The RanBD1 domain of Ran-specific GTPase-activating protein 1 from Saccharomyces cerevisiae presents a chemically mixed site. Aromatic and small nonpolar side chains lie across its strands, among lysines, arginines and loops with exposed backbone. A binder, here a helical minibinder of 66 residues, has to cover the greasy surface while leaving the polar groups with either partners or water. Every structure and effect reported here comes from computational prediction, not measurement.

Target sequence: HFEPVVHLEKVDVKTMEEDEEVLYKVRAKLFRFDADAKEWKERGTGDCKFLKNKKTNKVRILMRRDKTLKICANHIIAPEYTLKPNVGSDRSWVYACTADIAEGEAEAFTFAIRFGSKENADKFKEEFEKAQEINKK

Starting binder, the initial parent sequence: ETLEEFLRKNFSPEEARRARQIIKDGARVEGMSLQAFFEMMRSAFYLFKRLDERGTDFWGDDDDDQ

Design 1 combines M40F and F48M in the third helix with D64H in the tail, and it underperforms in silico. F40 still covers target F33 and W40 but lacks the backbone hydrogen bond to W40. M48 gives up the ring's contacts with target F31 and N86, while H64 adds hydrogen bonds to target S117 and N120. Either helix change could be responsible, and the parent sequence stays.

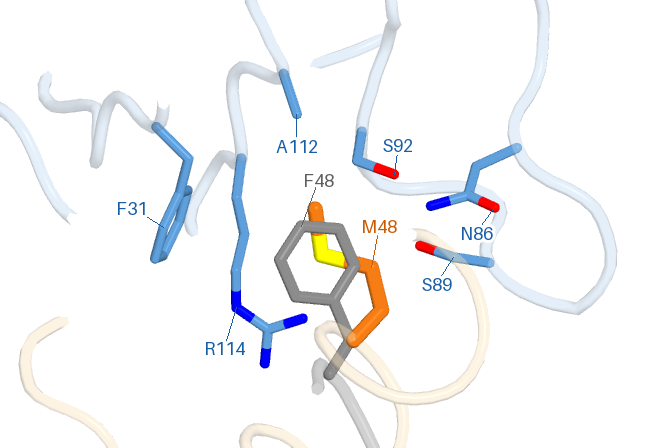
F48M near target F31, S92 and R114, with the old side chain gray, the new one orange and target residues blue. Throughout, dashed lines are the polar contacts of just the one model drawn; the text goes by what most predictions agree on, which may be fewer bonds.

Design 2 makes M41Y in the third helix, with F58A and D65S in the tail. Predicted binding is slightly improved. Y41 forms backbone hydrogen bonds with target N86 and V87. A58 keeps contact with target K29 but no longer reaches R114, F115 or G116. The new bonds may offset the lost ring, though the effects cannot be separated. All three changes enter the parent sequence.

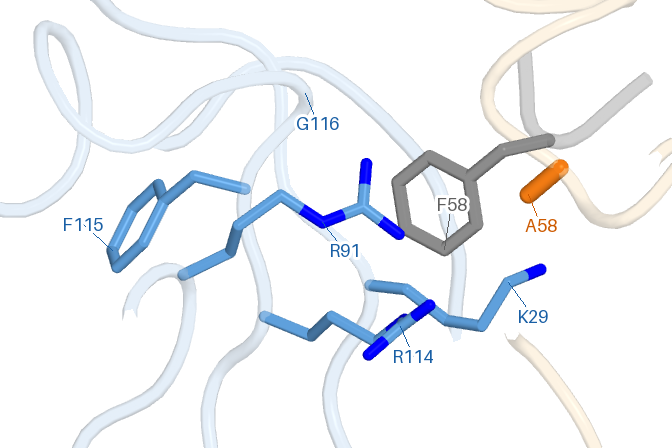
F58A beside target K29, R114, F115 and G116.

Design 3 joins I23L in the second helix to L47A and F48M in the third, giving a large predicted loss. The binder cannot be placed reliably, so there are no new contacts to read. In the parent sequence, which is retained, L47 lies against target F31 and W40, and F48 against S89, S92 and R114. Trimming one side chain while removing its neighbour's ring plausibly weakens this helix face.

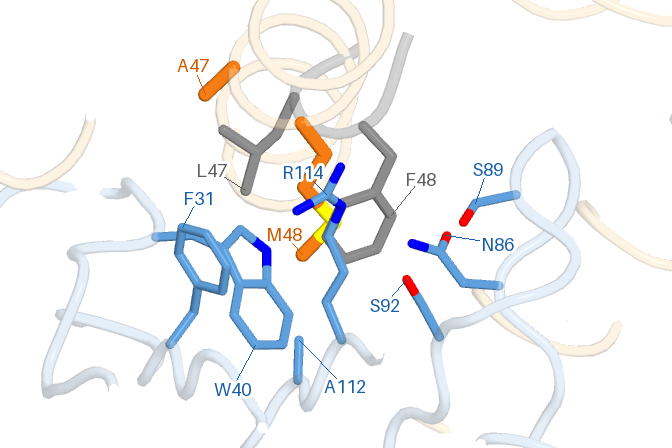
F48M and L47A with target F31, W40, S92 and R114.

Design 4 carries M40I alone and outperforms the parent sequence in silico. The shorter, branched isoleucine stays on target F33 and W40, losing T110 and the backbone hydrogen bond to W40. Meanwhile, binder S43 gains a hydrogen bond to that tryptophan. This exchange does not clearly explain the gain, but I40 is carried forward.

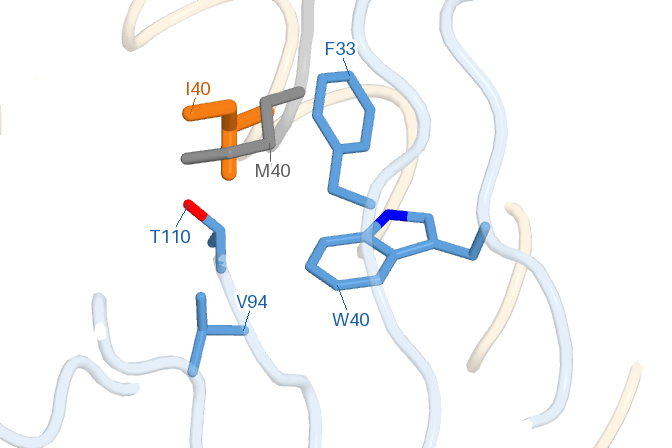
M40I among target F33, W40, V94 and T110.

Design 5 applies I40M, S43R and A44L in the third helix and D61S in the tail. The result is a predicted gain. M40 recovers its earlier contacts, and R43 trades serine's hydrogen bond with target W40 for one to the backbone of K38. L44 keeps target W40 and extends to A112, perhaps filling nonpolar space that alanine leaves open. S61 only grazes target G116. No single change can take the credit, and this design becomes the parent sequence.

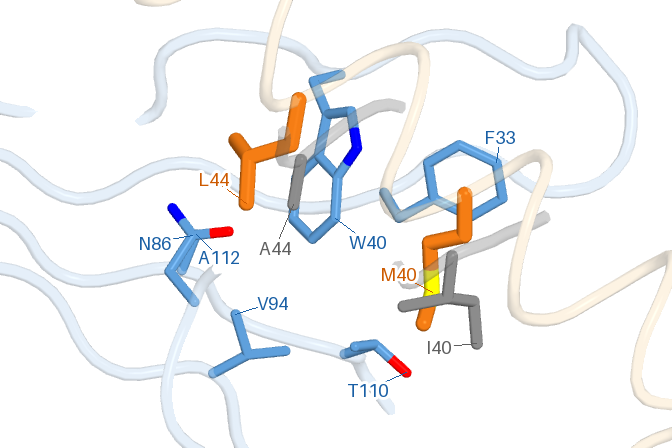
I40M and A44L facing target F33, W40, T110 and A112.

Design 6 introduces S33T in a connecting loop and A58N, W59L and S65D in the tail. Predicted binding is reduced, so none is kept. N58 makes a backbone hydrogen bond with target R27. L59 loses tryptophan's packing against that arginine while picking up target A28 and R114. Binder positions 33 and 65 have no lasting contact before or after, which points tentatively to the other pair.

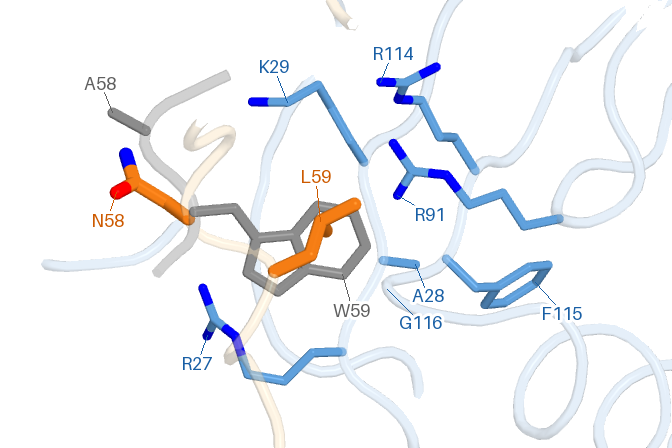
W59L and A58N near target R27, K29, R114 and F115.

Design 7 isolates W59L, which underperforms in silico. Leucine touches target A28, K29, R114 and F115 but leaves R27 and G116. A broad indole probably spans the long basic side chains and the adjacent loop better than leucine can, and this may also account for design 6. W59 stays.

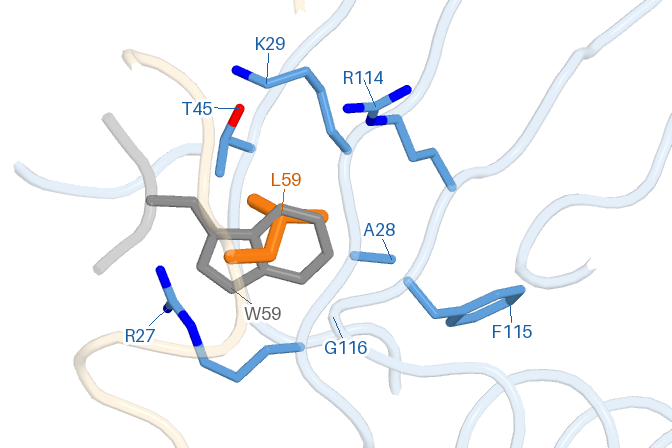
W59L with target R27, K29, F115 and G116.

Design 8 has I22Q and E30D in the second helix, F48N in the third and D63A in the tail. Predicted binding is essentially unchanged. Q22 replaces packing on target V87 with a hydrogen bond to its backbone, and D30 preserves the salt bridge to target K84. N48 leaves target F31 but hydrogen bonds to S92 and R114, while A63 finds target E42, G44 and T45. New polar contacts may balance lost nonpolar ones. The changes are not adopted.

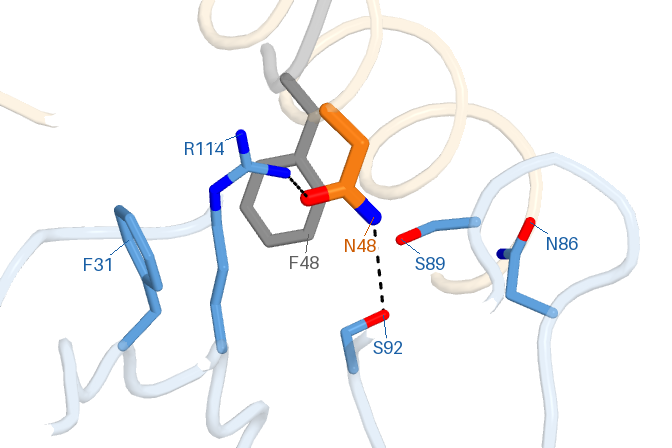
F48N beside target F31, S89, S92 and R114.

Design 9 brings together F11N after the first helix, L44F in the third and D57W in the tail. Predicted binding falls sharply, and no dependable bound arrangement emerges. In the parent sequence, which stands, F11 covers target V87 and G88, L44 sits against W40 and A112, and D57 pairs with K29 and R114. Lost nonpolar cover or crowding by the new rings could each contribute.

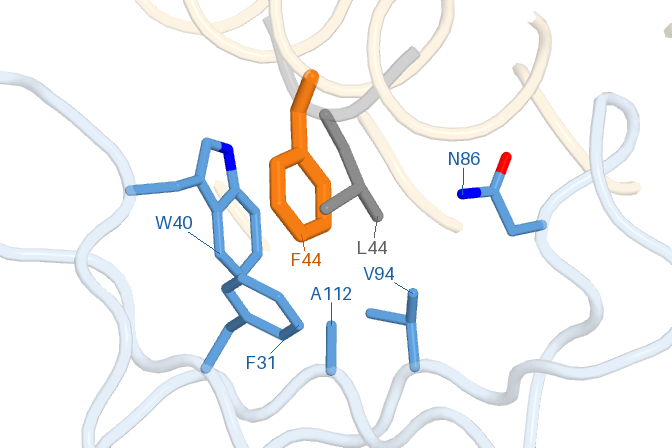
L44F among target F31, W40, V94 and A112.

Design 10 makes only D57S, with a neutral result in silico. Serine gives up the salt bridges to target K29 and R114, while binder A58, W59 and S61 gain hydrogen bonds to target R91, R114 and K29, respectively. The tail seems able to compensate, so losing this charge is unlikely to explain design 9 by itself. The parent sequence keeps D57.

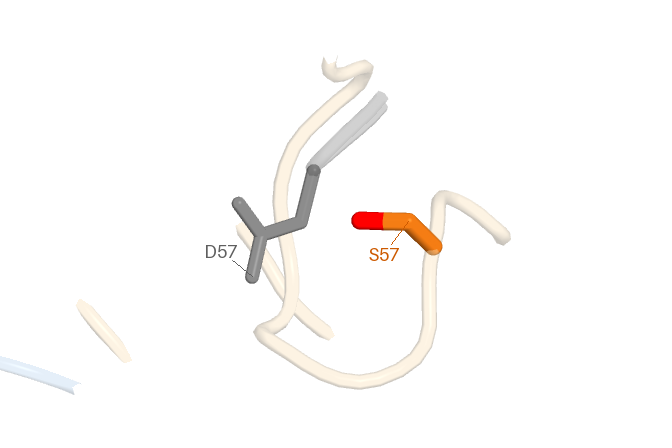
D57S, with the old binder laid onto the new pose.

Design 11 places L47F in the third helix, and predicted binding holds about level. The ring keeps leucine's contact with target F31 and adds W40 and K41, while binder D52 loses its salt bridge to target R91. There appears to be room for a larger side chain but no net benefit, so L47 remains.

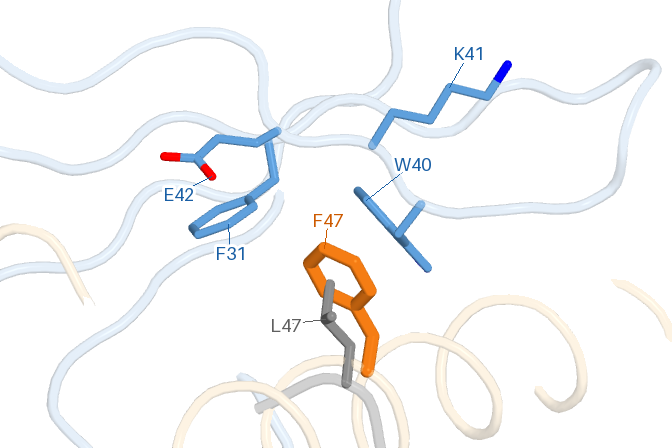
L47F next to target F31, W40 and K41.

Design 12 puts F37K early in the third helix and gives a predicted loss. Phenylalanine rests against target K84, whereas lysine makes no stable contact, and binder E30 also stops packing there. The change likely removes cover from the hydrocarbon stem of K84 while bringing a like charge nearby. It is not kept.

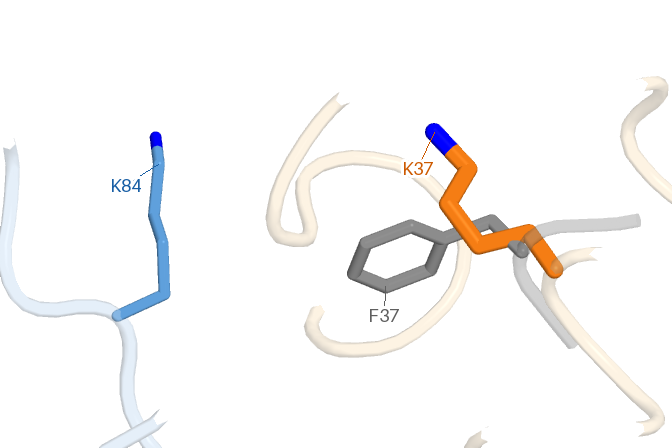
F37K and target K84.

Design 13 tries F37D at the same position. Predicted binding is greatly reduced. Despite its opposite charge, aspartate forms no steady contact with target K84, and binder E30 loses both its packing and its salt bridge there. Since either charge does worse than phenylalanine, the nonpolar surface of the ring is probably what matters. F37 stays.

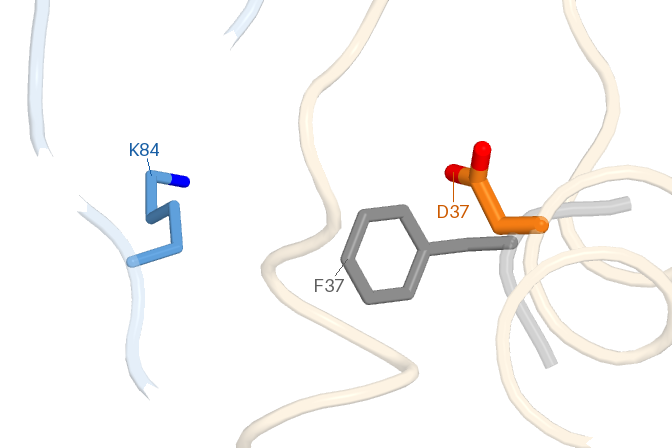
F37D and target K84.

Design 14 applies Y41M in the third helix and performs about as well as the parent sequence in silico. Methionine retains target N86 and V94 but gives up V87 and the hydrogen bond to the backbone of P85. That bond appears dispensable in this background, which cautions against crediting design 2 to tyrosine alone. Y41 is retained.

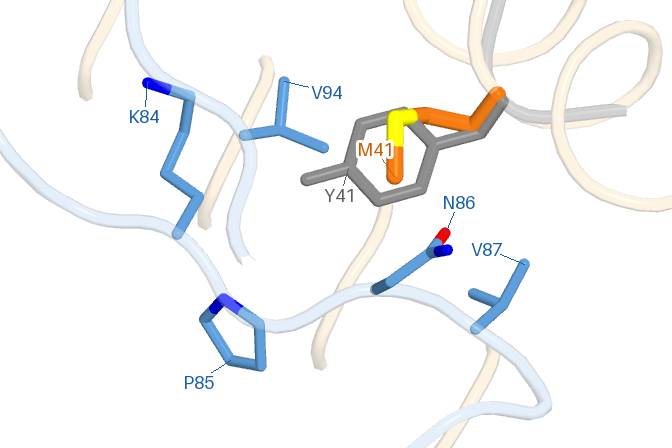
Y41M near target P85, N86, V87 and V94.

The best overall is design 5, which differs from the start by M41Y, S43R, A44L, F58A, D61S and D65S. Its predicted binding is far better than that of the start, and its interface is modelled with confidence.

Final sequence: ETLEEFLRKNFSPEEARRARQIIKDGARVEGMSLQAFFEMYRRLFYLFKRLDERGTDAWGSDDDSQ

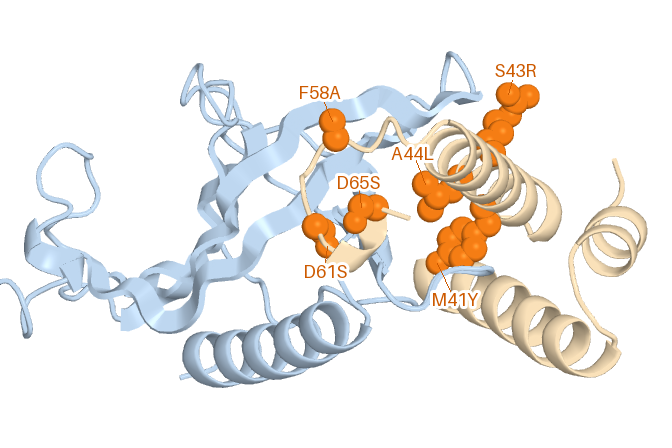
The final complex, with the target pale blue, the binder pale orange and side chains that differ from the start as orange spheres.

The predictions favor a binder that lays a largely nonpolar helix face across this target. Binder M40, L44, L47, F48 and L51 cover the patch around target F31, F33 and W40, with R43 and D52 making polar contacts at its margins. Methionine or isoleucine suits position 40, tyrosine or methionine suits 41, and leucine or phenylalanine suits 47. Support for R43 and L44 comes only from a combined change.

Toward the target loop holding K84 and V87, the preferred design has F37 against the lysine, an acid at position 30 to pair with it, and nonpolar residues such as F11, I22 and F45 around the valine. In the tail, tryptophan is favored over leucine at 59, while the charge at 57 appears optional. The predictions argue most directly against a charge of either sign at 37 and against shrinking W59 to leucine. They also warn, through combined changes only, against cutting back 47 and 48 together, or pairing a polar residue at 11 with bulky rings at 44 and 57.